Side-chain replacements in a minibinder against a streptococcal DegV family protein

A helical proline is the most distinctive residue of the site studied here on a DegV family protein from Streptococcus. Side chains from two strands of a 64-residue minibinder gather around it.

Target sequence: MKLAVITDSSAYLPQHLLHHDDLFILDIPIYIDGESYVEGKNLTHDEFYQKMAASKELPKTSQPNVAALEELLSGLTAKGYTHALGLFLSSGISGFYQNIQYLKDEFEGLTVEFPDSKITSAPLGMMVEDCLKWAGEGRLFDEIVANVQHQIDGTTAYIMVDDLNHLVKGGRLSNG

Starting binder: RLPDLSPDPDDPPDIFIVQRDLEGRPRLQVRFSAARVRTTIDYADGRRVERGLDAILYQLAESR

Here is the predicted structure of the unmutated complex.
Amino acid sequence: MKLAVITDSSAYLPQHLLHHDDLFILDIPIYIDGESYVEGKNLTHDEFYQKMAASKELPKTSQPNVAALEELLSGLTAKGYTHALGLFLSSGISGFYQNIQYLKDEFEGLTVEFPDSKITSAPLGMMVEDCLKWAGEGRLFDEIVANVQHQIDGTTAYIMVDDLNHLVKGGRLSNG
Amino acid sequence: RLPDLSPDPDDPPDIFIVQRDLEGRPRLQVRFSAARVRTTIDYADGRRVERGLDAILYQLAESR
Repeated sequence: MKLAVITDSSAYLPQHLLHHDDLFILDIPIYIDGESYVEGKNLTHDEFYQKMAASKELPKTSQPNVAALEELLSGLTAKGYTHALGLFLSSGISGFYQNIQYLKDEFEGLTVEFPDSKITSAPLGMMVEDCLKWAGEGRLFDEIVANVQHQIDGTTAYIMVDDLNHLVKGGRLSNG
Repeated sequence: RLPDLSPDPDDPPDIFIVQRDLEGRPRLQVRFSAARVRTTIDYADGRRVERGLDAILYQLAESR
């Protein structure tokens, strides 16, 4: 088994992991005053803060490009991969999770899974790091998927309101 | 060791996350404040990282 781990640019990944040969990152565009950026490529945290302070509008984010994921997956077997595990920003934040499920069965010779991480940011990055670590230890794909699902189930996210009595929706956004 | 596993009721963040390892032990905590434009990440090994912003967390906090 050779595992490709795929994530998006919302994951806060440690610096040493960015050069991992088996890690693939899909960009999420960030729009500030009509200009498009990708965090970690052409937008630093300080630059984002400065642009936010100067802007009259809130930044807008998009989702990863589904066609970019399809193209990436289509090339993996030629690179010797037998499995792909995609971990992306929560389905509560973006429709990307639902939009990509059809790709799980589109590529012969490649076993693909897309668990709903139900998170973003540093917790997403840690899940990615764990999956790369487990693959390096020689663990089986089904075990890696089960392990990351167990971590997802154990992660608690709170969106705080004026009253702390409200229950937490773990990583989900309500449209409306 | 990680700081408090629950939000401080006297200074609540807009978003508070606890991630646990396979044994159920807390391994990291994220606190995000939109008003301060600050993300604080505490790891079980004692590291603390403060970021000026996380664009996705900012949007999530502002859309609530």

This proline, target P123, meets binder I17, Q19, L28 and V30. The binder's first strand pairs with the target strand around Y158, and its helix runs past target F48 and T61. All structures and effects described here are computed predictions, and none is confirmed by experiment.

Each variant is made from the current lead, initially the starting design, and compared with it. Replacements are always in the binder, and their contact partners are in the target.

V18E/I56V/Q59V alters V18, whose backbone pairs with target T156; I56, which touches T61, I93 and T120; and Q59, which hydrogen-bonds to P59 and T61. Predicted binding is essentially unchanged. E18 keeps the pairing, V56 meets S10 and I28, and V59 makes contact without hydrogen bonds, suggesting that those of Q59 are dispensable.

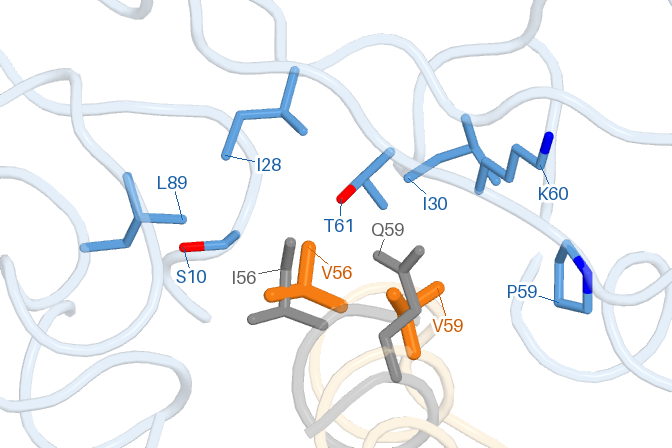
I56V/Q59V near target S10, I28 and T61, with old side chains gray, new ones orange and target residues blue. Throughout, dashed lines are the polar contacts of just the one model drawn; the text goes by what most predictions agree on, which may be fewer bonds.

I41W/Y43I/E62I changes I41, against target Y12 and A122; Y43, grazing Y12 and M126; and E62, against L58. The variant is a poorer predicted binder. W41 keeps its partners, I43 has no lasting contact, and I62 meets V161 in a shifted pose. Tryptophan's bulk may contribute to the shift.

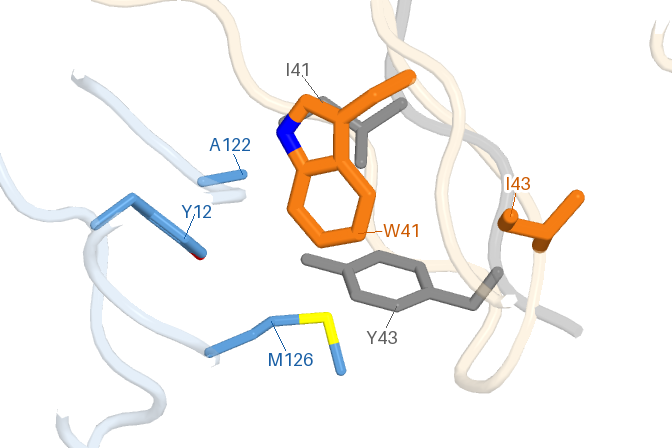
I41W/Y43I beside target Y12, A122 and M126.

I17K/R20E/Y43L replaces I17, nestled among target I119, P123 and A157, along with two strand residues making only glancing contact. These replacements are predicted to diminish binding sharply. No reliable pose emerges, plausibly because lysine brings a charge into a nonpolar patch.

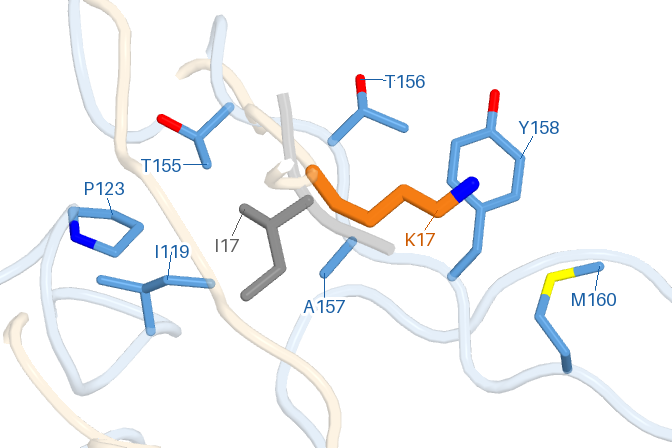
I17K overlaid on the earlier pose, near target I119, P123 and A157.

In D21A/I41T, the original D21 has no lasting partner, while I41 rests on target Y12 and A122. The result is a far poorer predicted binder that cannot be placed with confidence. A small polar threonine may cover this surface badly, although D21 could matter to the binder's own fold.

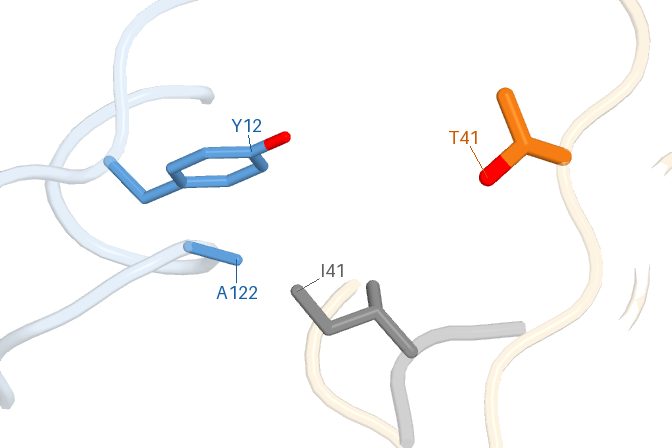
I41T overlaid on the earlier pose, beside target Y12 and A122.

V18N/G52T/D54N changes the backbone-paired V18; G52, which brushes target H45; and loop residue D54, which hydrogen-bonds to S121 near the like-charged E39. Together they are predicted to diminish binding greatly, leaving the pose uncertain. Any relief of charge repulsion is apparently outweighed, but there are no dependable contacts to show why.

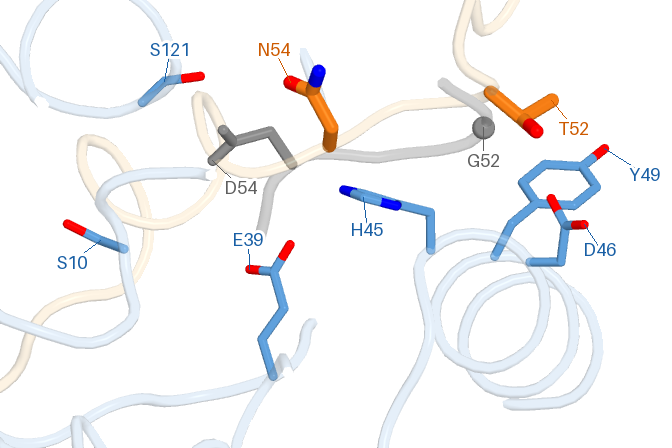
D54N/G52T near target E39, H45 and S121.

I15L/R27F/L60P replaces I15, lightly touching target Y158 and M160; R27, lying on M126 and salt-bridged to D130; and L60, against L173. This is a much poorer predicted binder. The pose shifts, L15 meets I159, F27 retains only M126, and P60 makes scant contact. Both the lost salt bridge and a proline within the helix are plausible causes.

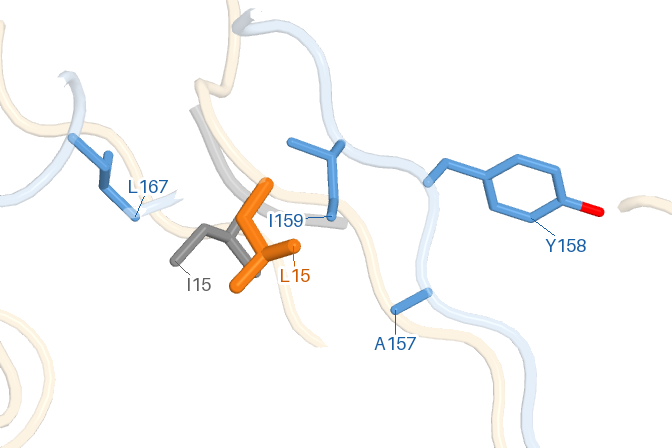
I15L near target Y158, I159 and L167.

F16M/L60Y alters F16, which pairs with and leans on target Y158, and L60, beside L173. Predicted binding stays about level. M16 preserves the pairing and adds M160, while Y60 reaches I93 and I159, so both positions seem to accept other large side chains.

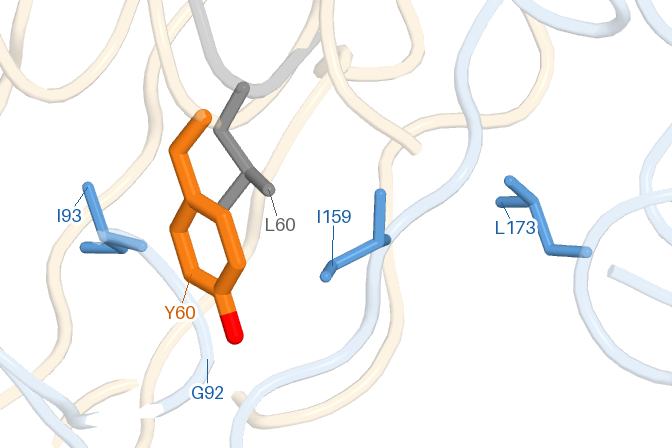
L60Y among target I93, I159 and L173.

V37A/Q59E/S63R changes V37, on the third strand against target Y49; Q59, bonded to P59 and T61; and S63, which has no consistent partner. The combination is predicted to boost binding and becomes the current lead. A37 still touches Y49, E59 bonds to T61, and R63 grazes I93. Glutamate may suit the nearby target K60, though no salt bridge appears and no replacement is isolated.

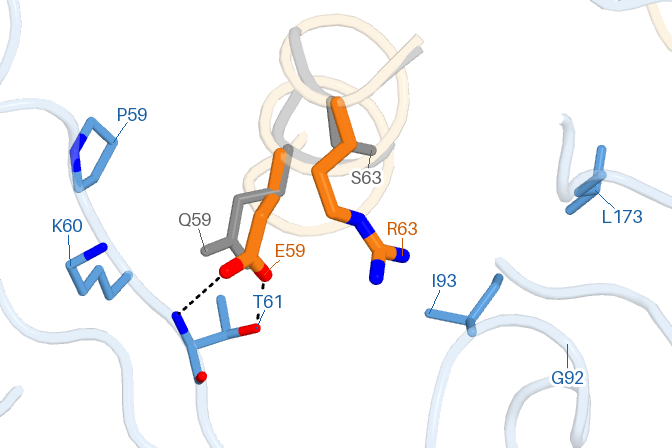
Q59E/S63R near target K60, T61 and I93.

D14F/L22Y/I56T replaces D14, backbone-paired with target M160; loop residue L22, on N147 and H150; and I56, among I28, T61, I93 and T120. It is a comparable predicted binder and is not retained. F14 adds V161 and L167, Y22 hydrogen-bonds to R139, and T56 to T120. Losses elsewhere, including a bond from binder E59 to T61, may offset these gains.

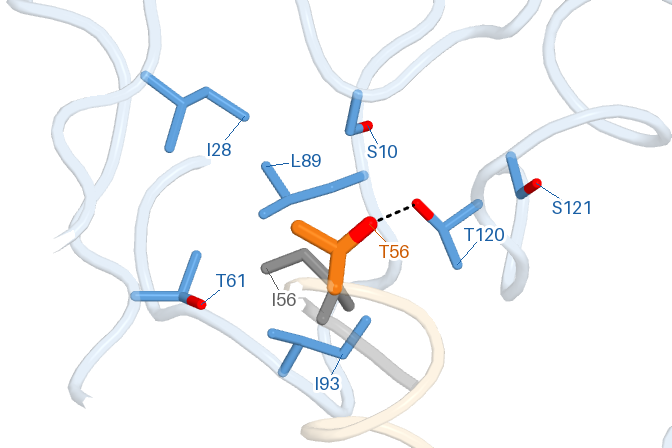
I56T near target S10, T61 and T120.

R51H/G52N/E59N alters R51, on the fourth strand against target Y12 and H45; G52, skimming H45; and E59, bonded to T61. Predicted binding hardly moves. H51 keeps arginine's contacts and N52 gains a hydrogen bond to D46, perhaps compensating for N59, which touches T61 without bonding.

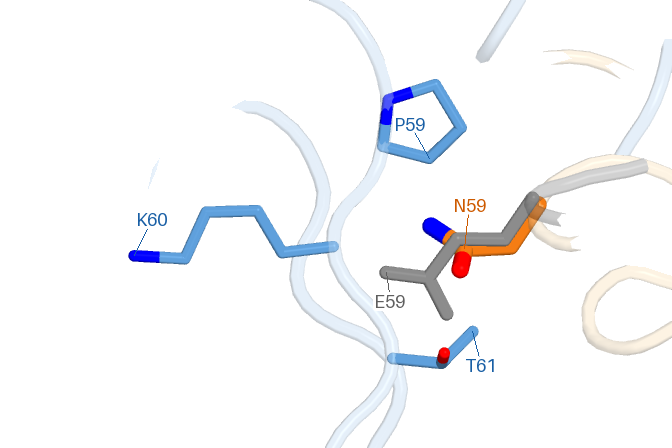
E59N beside target P59, K60 and T61.

F16W/R27K/L53F changes F16 on target Y158, R27 on M126 and D130, and loop residue L53 on F48 and Y49. The variant is neither a better nor a poorer predicted binder. K27 preserves the salt bridge, while W16 adds M160 and F53 adds M52 and a backbone bond to H45. Extra contact seemingly need not bring a net gain.

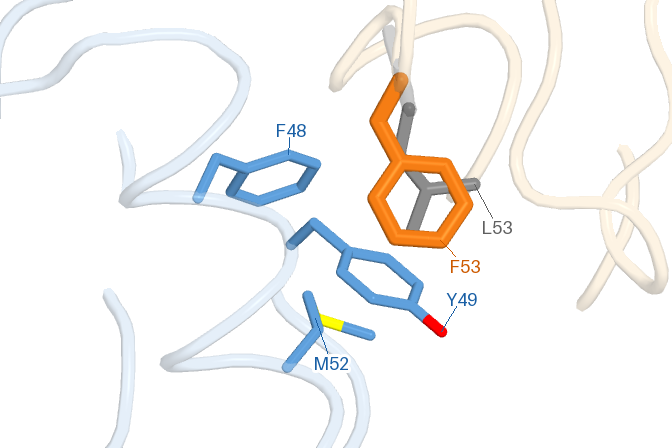
L53F against target F48, Y49 and M52.

R27Q/A37V replaces the arginine salt-bridged to target D130 and the alanine touching Y49. A better predicted binder results, and it becomes the current lead. Q27 stays on M126 and hydrogen-bonds to D130, so a positive charge appears unnecessary here. The restored valine may cover Y49 more fully, but the two contributions cannot be separated.

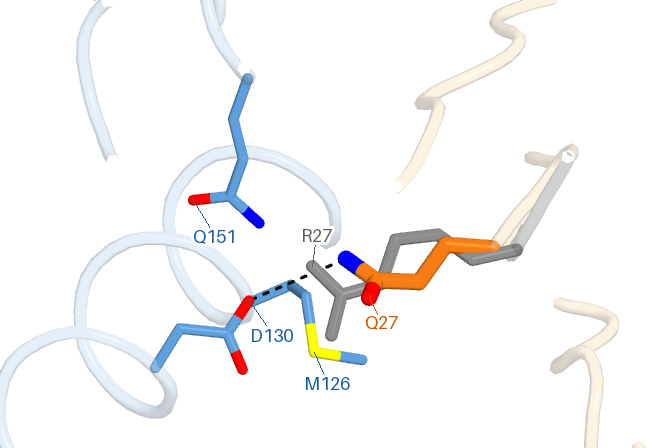
R27Q near target M126, D130 and Q151.

F16W/L53F enlarges F16, on target Y158, and L53, on F48 and Y49. The pair is predicted to diminish binding. W16 adds L167, while F53 leaves Y49 for E39 and H45 and keeps F48. Binder Q27 loses M126 and D130, and R51 loses a bond to S121, suggesting that the larger rings disturb other parts of this lead.

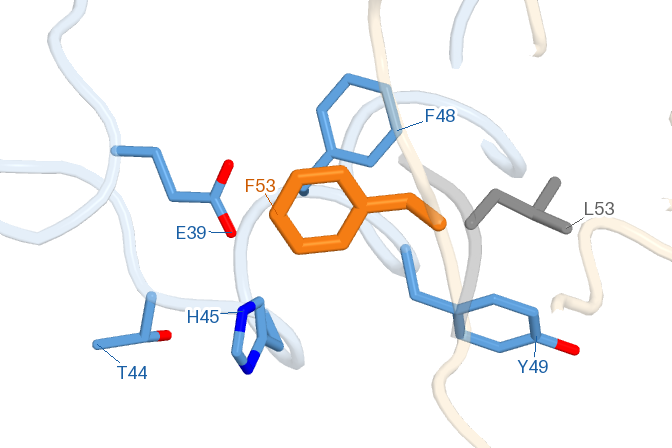
L53F among target E39, H45, F48 and Y49.

I17V/R20M/V49L trims I17, against target I119, P123 and A157, and changes R20 and V49, which lie at the edge of contact with G154 and Y12, respectively. The outcome is a far poorer predicted binder with no dependable pose. As with I17K, a worse fit beside P123 is plausible, though both variants carry other replacements.

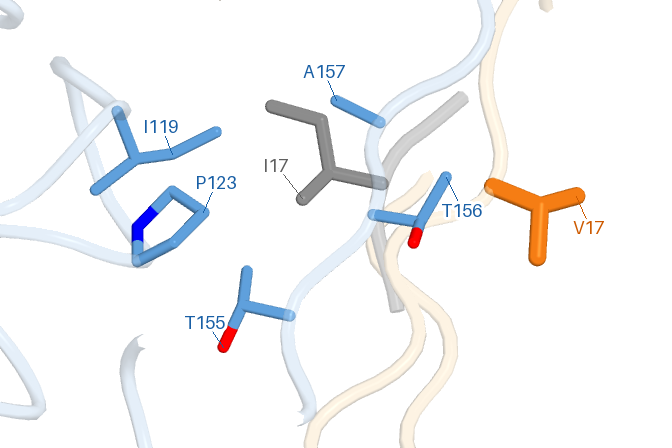
I17V near target I119, P123 and A157.

S6G/F16W/L53F changes S6, a loop residue with no stable partner, alongside F16 on target Y158 and L53 on F48 and Y49. Predicted binding roughly matches the current lead, which stays. G6 remains free, W16 holds Y158, and F53 again meets E39, H45 and F48. Only S6G distinguishes this variant from F16W/L53F, so it seems to offset that penalty, for reasons the contacts do not reveal.

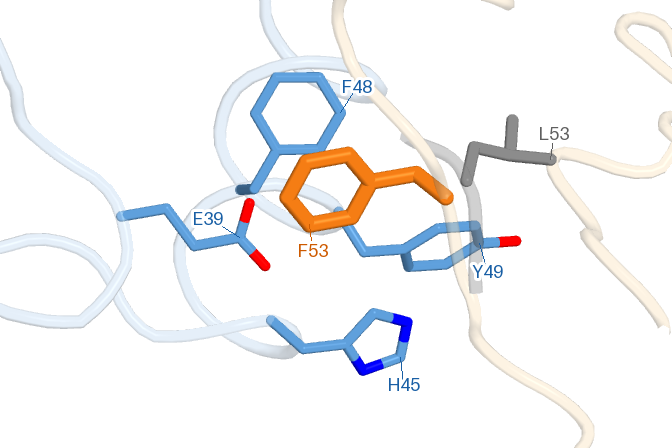
L53F beside target E39, H45 and F48.

S6G/F16W/R51F alters the free S6, F16 on target Y158, and R51, which lies on Y12 and H45 and bonds to S121. These replacements are predicted to boost binding and are carried forward. G6 still has no partner, W16 holds Y158, and F51 rests on Y12 and H45 without the hydrogen bond. Comparison with the preceding variant suggests that phenylalanine suits these two target rings, that keeping L53 helps, or both.

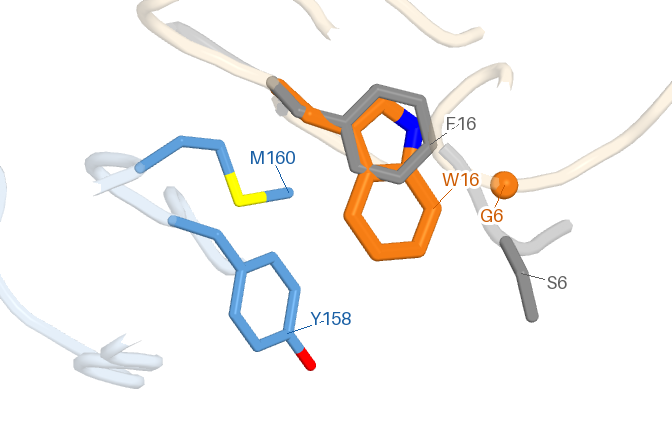
F16W/S6G with target Y158 and M160.

This variant is the best overall. It differs from the start by S6G/F16W/R27Q/R51F/Q59E/S63R and is a far better predicted binder, with a confidently modelled interface.

Final binder: RLPDLGPDPDDPPDIWIVQRDLEGRPQLQVRFSAARVRTTIDYADGRRVEFGLDAILYELAERR

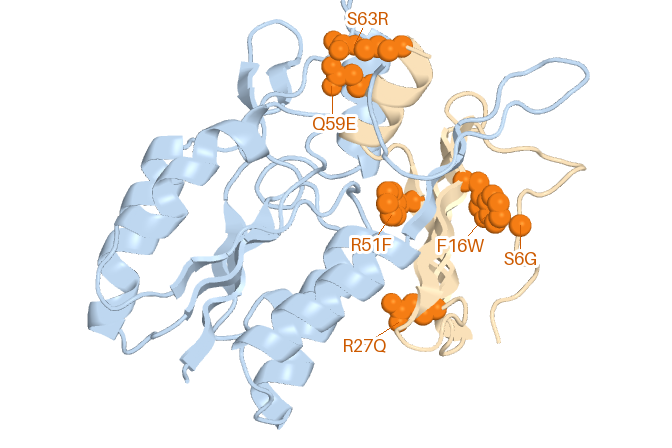
The final complex, with the target pale blue, the binder pale orange and side chains that differ from the start as orange spheres.

For this target, the predictions favor a strand whose backbone, at binder positions 14, 16, 18 and 20, pairs with target M160, Y158, T156 and G154. They favor aliphatic side chains around target A122 and P123, supplied by I17, L28, V30 and I41. Every variant altering position 17 or 41 fares worse, although none alters it alone. Target Y12, H45, F48 and Y49 are best served by an aromatic residue at 51 with leucine at 53 and valine at 37. The favored design also has a large side chain at 16, glutamine at 27, aspartate at 54 bonding to S121, and a helix with nonpolar residues at 56 and 60 and glutamate at 59. With the caution that replacements come in groups, the predictions argue against charge or lost bulk at 17, a polar or very large residue at 41, and proline at 60.